# Fitting an antibody to a charged helical surface

How can a binder cover exposed hydrocarbon without stranding the charges around it? This site, on a carboxymuconolactone decarboxylase family protein from Neobacillus, posed that problem: its mostly helical surface mixed nonpolar side chains with acidic and basic ones. All structures and binding outcomes here were computed predictions, not measurements.

Target sequence: MQQKTTKDWRDTIKEYDPEMDEKLFNYIGHILARESEIPRKYKELLLVATSSAMRNLSSLESHAQGALNHGATKKEIYEAISLASLSAGVPAFIEGLKVLEQLK

Starting antibody Fv: VH: QVQLVQSGAEVKKPGSSVKVSCRASGGTFNFGGFSWVRQAPGQGLEWMGGIFPFKGTVHYAQKFQGRVTITADASTSTAYMELSSLRSEDTAVYYCARGQDAEFPDYGFYDRNFHYWGQGTLVTVSS VL: AIRMTQSPSSVSASVGDRVTITCRASQSLYKYLAWYQQKPGKAPKLLIYSASTLQSGVPSRFSGSGSGTDFTLTISSLQPEDFATYYCQQTWSSVLTFGPGTKVDIK

The two are predicted to dock like this:
Amino acid sequence: MQQKTTKDWRDTIKEYDPEMDEKLFNYIGHILARESEIPRKYKELLLVATSSAMRNLSSLESHAQGALNHGATKKEIYEAISLASLSAGVPAFIEGLKVLEQLK
Amino acid sequence: QVQLVQSGAEVKKPGSSVKVSCRASGGTFNFGGFSWVRQAPGQGLEWMGGIFPFKGTVHYAQKFQGRVTITADASTSTAYMELSSLRSEDTAVYYCARGQDAEFPDYGFYDRNFHYWGQGTLVTVSS
Amino acid sequence: AIRMTQSPSSVSASVGDRVTITCRASQSLYKYLAWYQQKPGKAPKLLIYSASTLQSGVPSRFSGSGSGTDFTLTISSLQPEDFATYYCQQTWSSVLTFGPGTKVDIK
């Protein structure tokens, strides 16, 4: 008997519309990964700031690591997190610092 | 870029368990999907299960449900596969395999192709 | 789980021959299919992903085609180093499956 785990959401999309799975990947790539006016490093830092403001620590971790992978420094990530305080208050900044401290 | 190094060969008795480790270097550990694939002597490749560490998502082949546990430890950059209630037919080479780093890990688009393979771990189950 | 079959189970061919291996799935995979090469005593090596995209460093004599349920790996001019077993793998589902393999012997 197969043990149930959470069904992968992409399997569900592919069951109904595999073209949608491809379109979603391309949509994210179009915004985040394609060559554009804002280099990838800075797109990732912007998403660090917005994820921090939203208190989405999983997204914050993902985009902080993405920033490092594209040449950002931990100091730049710190500054991106600090910007969240101007829109979402000091608690967002404090919570965001926990992710920075654990970042490898 | 990514290198996978597995734990050494093991000889086990029927009814026991084995835990094989796979240490990864290079890339971002949590952004790669890890899978375990075994190959019995003279047989084909058999996918056992896999994990995407960033989301903690785990899937198993039906054949191994209830006997296999796959885990990952980001602090040591190591993936594990534990197989319990061993039988003689579980004698095989066990490979770990990994995709490339996910470009969009937050959105769950991880690579299900196996670009990187460990050297394999022979597990022999004999009475 | 998605069932995969391959044909032929084995083939003997001469250097320079065109070799074609087919893979069939029990349901449509769109283009979510990979091909691997495995030599005796070695781990498998990725050749092709997304049905037809050649992995970096793989010689251009290898090509993949097909979509849906029927897929083909072609070696346009067999070389001595192509002696191996070839596996297809569906990457559609989060529960992955391999085909049974096709052994290519070079005479």

Numbering runs sequentially along each chain, without an antibody numbering scheme. Antibody residues are marked VH or VL, and unmarked residues belong to the target. Each mutant was made from, and compared with, the best design so far, called the parent.

## 1. VH Phe109Lys + VL Tyr32Leu + VL Ser93Thr

VH Phe109 lay against Trp9, Arg10, Leu24, Phe25 and Ile28. VL Tyr32 contacted Lys14 and hydrogen-bonded to Asp21, while VL Ser93 grazed Asp11. The combination was predicted to be harmful.

VH Lys109 retained only Arg10 and Phe25, VL Leu32 scarcely reached Lys14, and VL Thr93 changed little. A positive charge beside Arg10, or a nonpolar residue facing Lys14 and Asp21, may have been responsible.

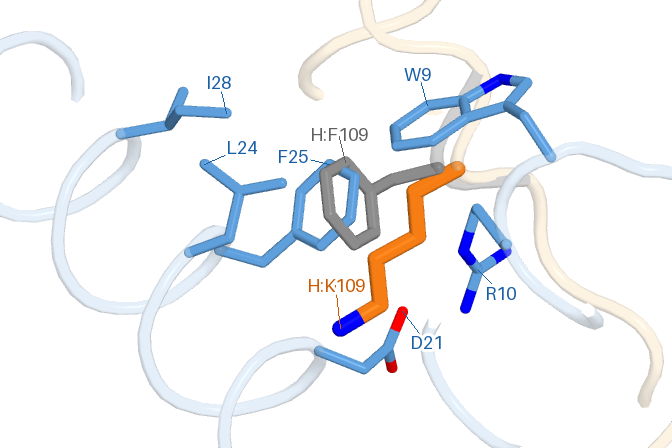
VH Phe109Lys near Trp9, Arg10, Leu24 and Phe25, with the old side chain gray, the new one orange and target residues blue. In every panel, a dashed line is a polar contact in that particular model; only those that persist from model to model count as bonds in the text.

## 2. VH Glu103Trp + VH Phe109Met

VH Glu103 held Arg40 through a salt bridge and a backbone hydrogen bond, and VH Phe109 occupied the patch around Trp9. Predicted affinity decreased.

VH Met109 preserved most of that packing. VH Trp103 gave up Arg40 and covered Phe25, Gly29 and Ala33, which VH Phe104 lost. The indole may have displaced a neighbor while sacrificing an ion pair, although neither mutation was tested alone.

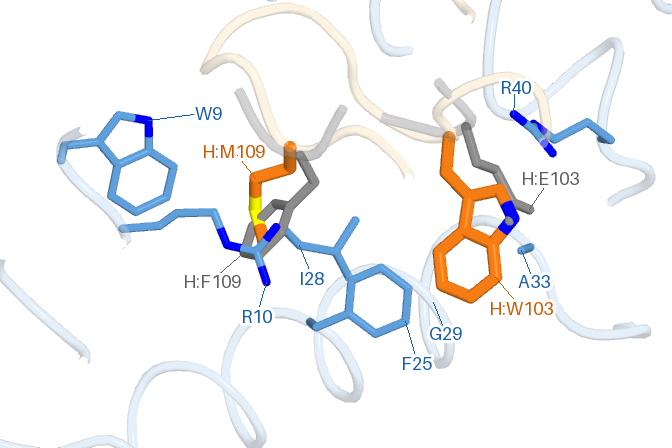
VH Glu103Trp and VH Phe109Met with Trp9, Phe25, Ala33 and Arg40.

## 3. VH Phe104Val + VH Asp106Glu

VH Phe104 spanned Phe25, Ile28, Gly29, Leu32 and Ala33. VH Asp106 hydrogen-bonded to Ser59 and touched Ser62. This pair was predicted to be advantageous and became the parent.

VH Val104 still covered Phe25, Ile28 and Leu32. VH Glu106 formed a salt bridge with Arg40 and packed against Ser62, His63, Gly66 and the similarly charged Glu44. Glutamate's extra methylene plausibly supplied the reach, while valine kept the central nonpolar contacts with less bulk. Their contributions could not be separated.

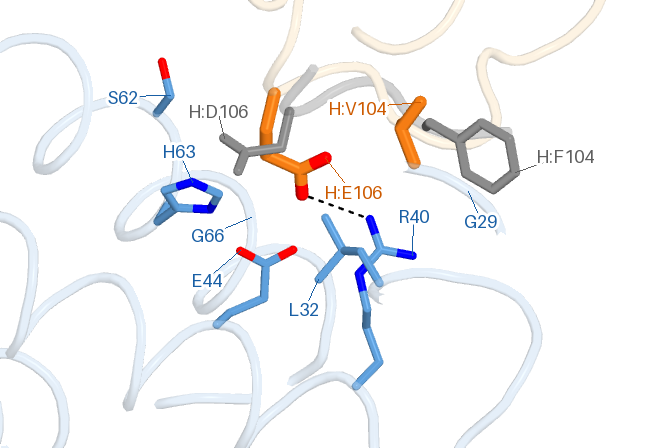
VH Phe104Val and VH Asp106Glu near Leu32, Arg40 and His63, with the old binder laid onto the new pose.

## 4. VL Tyr30Arg

VL Tyr30 rested on Pro18 and hydrogen-bonded to Glu22. Predicted affinity increased, and the arginine was carried forward.

VL Arg30 stayed on Pro18, and VL Trp92 exchanged a contact with Glu15 for one with Pro18. VL Lys31 lost its salt bridge to Glu22. These contacts did not clearly explain the gain, but a positive charge probably suited the acidic surroundings.

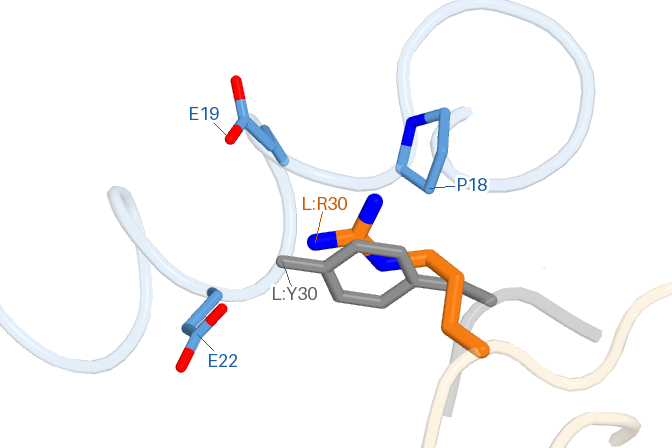
VL Tyr30Arg beside Pro18, Glu19 and Glu22.

## 5. VH Phe31Ala + VH Gly108Glu

VH Phe31 leaned on Asn69 and His70, whereas VH Gly108 only brushed Arg10. Together the mutations were predicted to be helpful, and both entered the parent.

VH Ala31 made no lasting contact, but neighboring VH Asn30 gained a hydrogen bond to Asn69. VH Glu108 hydrogen-bonded to Trp9, though it sat near the negative Asp8. Either new bond might have offset the lost aromatic packing.

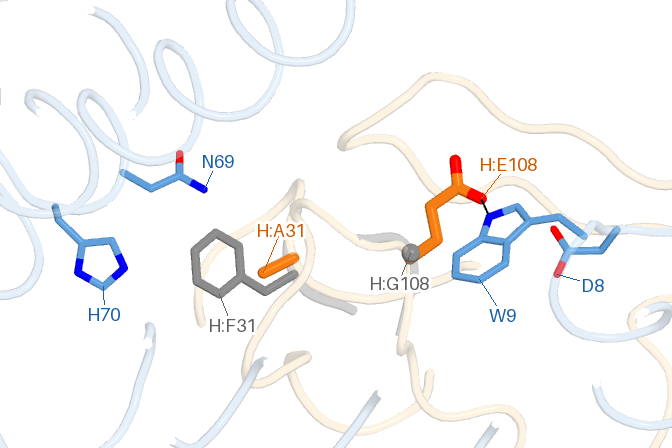
VH Phe31Ala and VH Gly108Glu with Asp8, Trp9, Asn69 and His70.

## 6. VH Tyr107Glu

VH Tyr107, in CDR-H3, packed against Ile28 and His63 and also hydrogen-bonded to His63. Replacing it was predicted to be severely damaging.

The model could not place this mutant with confidence, so its contacts were unknown. The likely problem was exchanging a ring that covered nonpolar surface for a carboxylate, which is costly to remove from water.

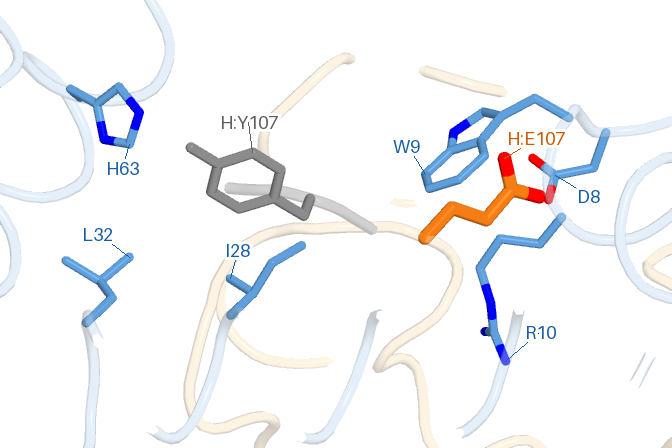
VH Tyr107Glu near Ile28, Leu32 and His63, with the mutant laid onto the parent's pose.

## 7. VL Arg30Tyr + VL Trp92Glu

In the parent's model, VL Arg30 touched Pro18 and now formed a salt bridge with Glu22. VL Trp92 packed against Lys14 and Pro18, with a backbone hydrogen bond to Lys14. Predicted affinity fell.

VL Tyr30 recovered its original contacts, while VL Glu92 kept Lys14 but lost Pro18. Undoing the favorable arginine mutation could account for the decline, so the cost of removing the tryptophan remained uncertain.

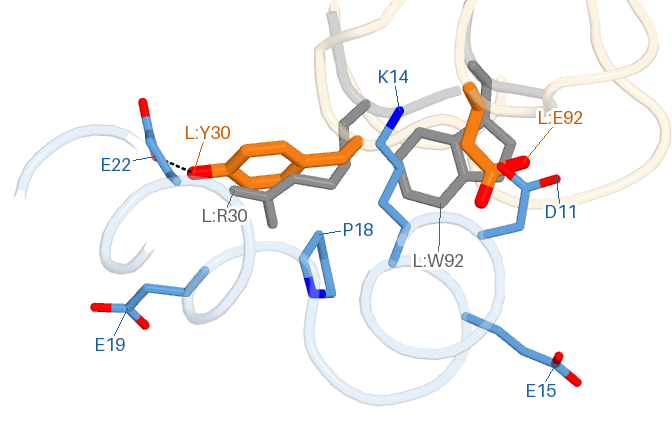
VL Arg30Tyr and VL Trp92Glu with Lys14, Pro18 and Glu22.

## 8. VH Gly56Asn

VH Gly56, in CDR-H2, had no persistent contact with the target. Asparagine was predicted to be harmless but offered no clear gain, so the parent stayed.

VH Asn56 touched Met1 and Gln3 and hydrogen-bonded to the backbones of Met1 and Lys4. Chain ends are often mobile, and the cost of ordering this one may have cancelled the added contacts.

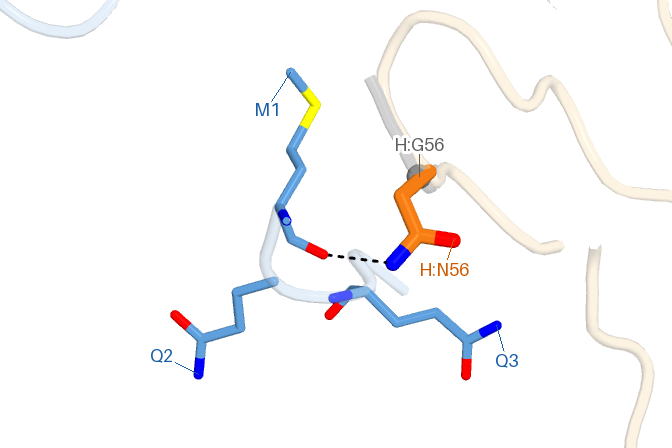
VH Gly56Asn beside Met1, Gln2 and Gln3.

## 9. VL Ser94Arg

VL Ser94 touched Asp8 and hydrogen-bonded to Asp11 through both side chain and backbone. Arginine here was predicted to be harmful.

VL Arg94 kept the backbone bond and formed a salt bridge with Asp11, but VH His59 lost contact with Asp8. The long side chain may have crowded a space that suited a small hydroxyl. An exposed salt bridge need not outperform a well-placed hydrogen bond.

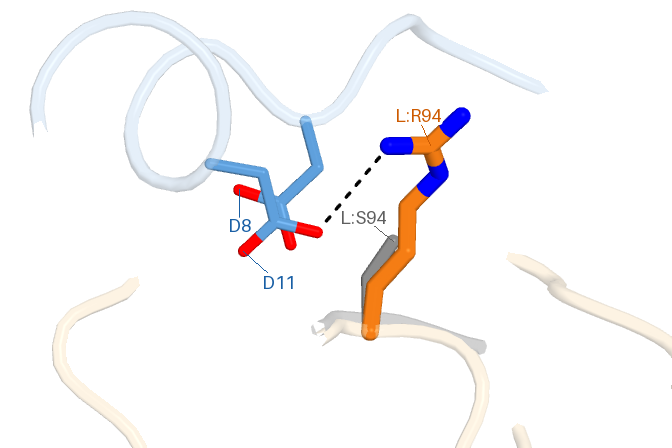
VL Ser94Arg with Asp8 and Asp11.

## 10. VH Val104Thr + VL Ser94Val

VH Val104 sat against Phe25, Ile28 and Leu32, and VL Ser94 was bonded to Asp11. The double mutant showed a decrease in predicted affinity.

VH Thr104 lost Phe25, and VL Val94 made only glancing contact with Thr6 and Asp11. One mutation put a hydroxyl on a nonpolar patch and the other removed one from an acidic partner. Either mismatch could explain the result.

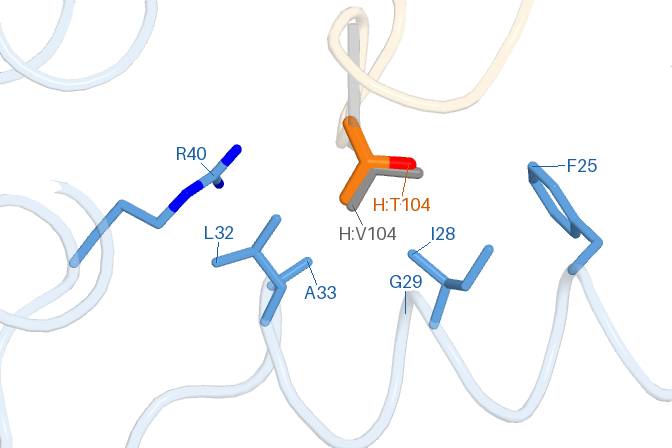
VH Val104Thr among Phe25, Ile28 and Leu32.

## 11. VH Gly32Ala + VH Glu108Gly + VL Tyr32Glu

VH Gly32 had no stable target contact, VH Glu108 bonded to Trp9 near Asp8, and VL Tyr32 by now only skimmed Lys14 and Asp21. The set was predicted to be helpful and became the parent.

VL Glu32 formed a salt bridge with Lys14, despite nearby Asp21. VH Gly108 again just brushed Arg10, and VH Ala32 remained out of contact. The new ion pair, relief of repulsion from Asp8, or a stiffer CDR-H1 might each have contributed.

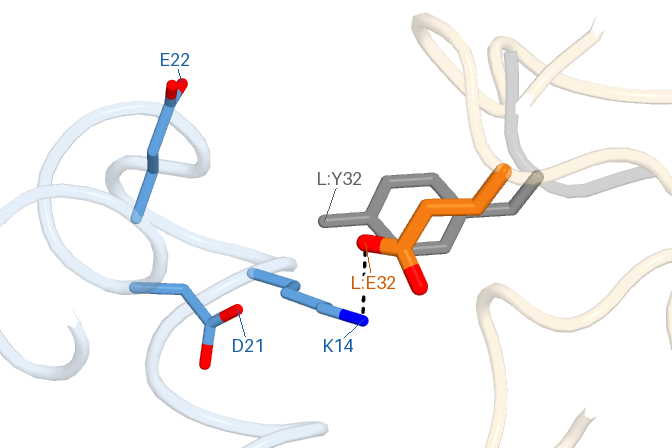
VL Tyr32Glu with Lys14, Asp21 and Glu22.

## 12. VH Thr57Trp + VH Phe109Asp

VH Thr57 touched Lys4, and VH Phe109 covered Trp9, Arg10, Leu24 and Phe25. The pair was predicted to be tolerated, with little change, and was not kept.

VH Asp109 retained only Phe25, but VH Trp57 reached Asp8 and Trp9, and VH Arg112 gained a salt bridge to Asp11. These gains may have balanced the loss, or the phenylalanine may have mattered less than its contacts suggested.

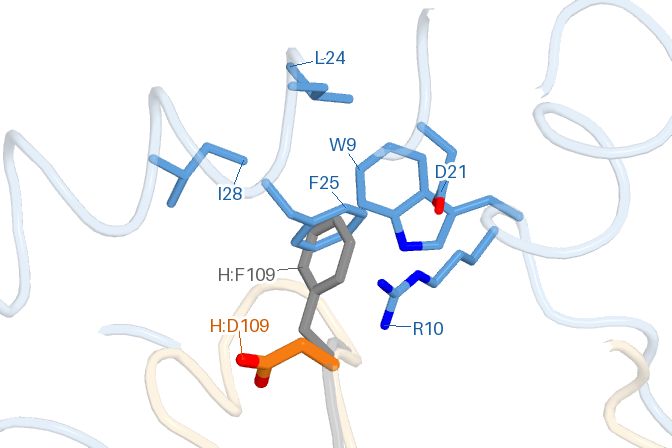
VH Phe109Asp near Trp9, Arg10, Leu24 and Phe25.

## 13. VH Glu103Asn + VH Arg112Tyr + VL Arg30Gly

VH Glu103 now paired with Arg34, touched Ala33 and made a backbone hydrogen bond to Arg40. VH Arg112 paired with Asp8, and VL Arg30 with Glu22 while resting on Pro18. Predicted affinity dropped sharply.

VH Asn103 kept only the backbone bond, VH Tyr112 hardly reached Asp8, and VL Gly30 lost contact. Removing all these salt bridges together probably explained the size of the loss, without showing which mattered most.

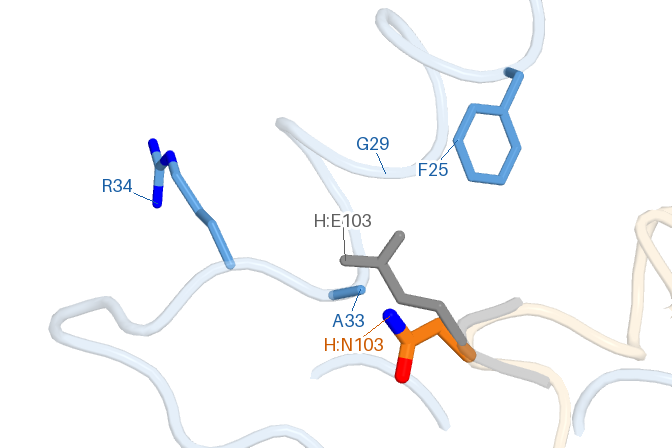
VH Glu103Asn near Phe25, Ala33 and Arg34.

## 14. VH Gly56Ser + VH Tyr107Met

In this parent, VH Gly56 shared a backbone hydrogen bond with Lys4. VH Tyr107 packed against Ile28, Leu32 and His63, bonding to His63 and, through its backbone, to Trp9. The mutations were predicted to be highly damaging.

VH Ser56 only grazed the N-terminus. VH Met107 kept just Ile28, and VH Glu106 lost Glu44 and His63. Because asparagine had been tolerated at VH 56, losing the tyrosine was the likelier cause. Hydrophobicity alone apparently could not replace its ring and hydroxyl.

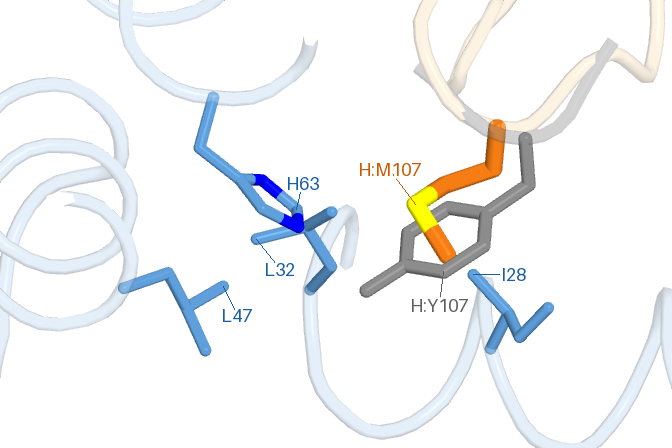
VH Tyr107Met with Ile28, Leu32, Leu47 and His63.

## 15. VH Thr57Ser + VL Ser94Lys

VH Thr57 rested on Lys4, while VL Ser94 touched Asp8 and bonded to Asp11. This mutant was predicted to be harmful.

VH Ser57 lost contact. VL Lys94 formed salt bridges with both aspartates, but VH Arg112 and VH His59 lost Asp8. As with arginine, a long cation may have displaced existing partners, although the VH mutation could also have contributed.

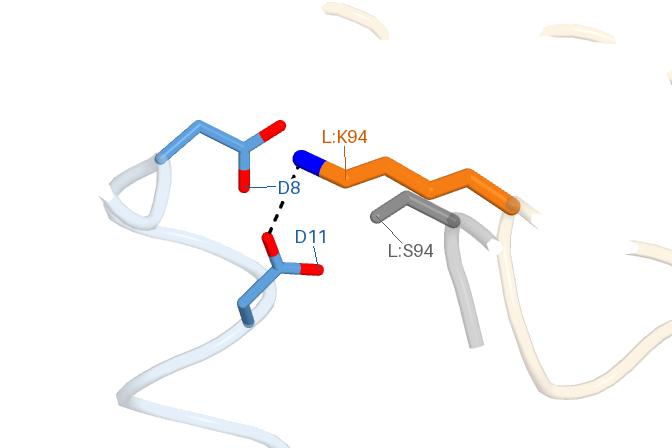
VL Ser94Lys with Asp8 and Asp11.

## What the predictions favored

Mutant 11 was the best design, with a confidently modelled interface and far higher predicted affinity than the start. It carried VH Phe31Ala + VH Gly32Ala + VH Phe104Val + VH Asp106Glu + VL Tyr30Arg + VL Tyr32Glu.

Final sequence: VH: QVQLVQSGAEVKKPGSSVKVSCRASGGTFNAAGFSWVRQAPGQGLEWMGGIFPFKGTVHYAQKFQGRVTITADASTSTAYMELSSLRSEDTAVYYCARGQDAEVPEYGFYDRNFHYWGQGTLVTVSS VL: AIRMTQSPSSVSASVGDRVTITCRASQSLRKELAWYQQKPGKAPKLLIYSASTLQSGVPSRFSGSGSGTDFTLTISSLQPEDFATYYCQQTWSSVLTFGPGTKVDIK

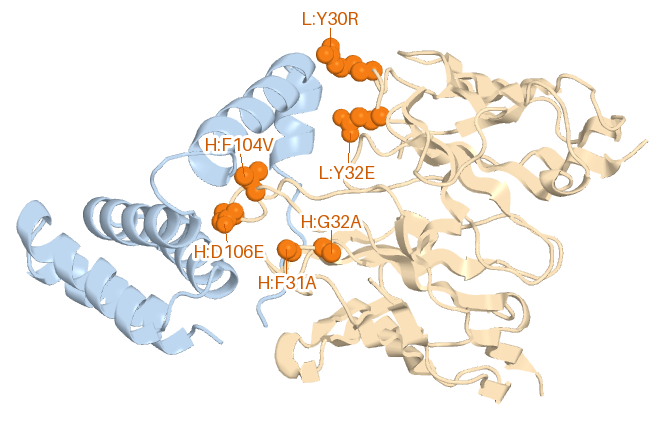
The final complex, with the target pale blue, the binder pale orange and side chains differing from the start as orange spheres.

At the center, the predictions favored tyrosine at VH 107 against Ile28, Leu32 and His63, and a compact nonpolar residue at VH 104 against Phe25. Around them, they favored acids at VH 103, VH 106 and VL 32, facing Arg34, Arg40 and Lys14, and arginines at VL 30 and VH 112, facing Glu22 and Asp8. Most of these charge preferences came from combined mutations and were correspondingly less certain.

VL 94 did best as a small hydroxyl beside Asp11. Aromatics at VH 109 and VL 92 supplied packing but were not shown to be essential, and extra contacts with the N-terminus brought no clear benefit. The changes to avoid, on these predictions, were replacing VH Tyr107, stripping several salt bridges at once, and putting long cations at VL 94.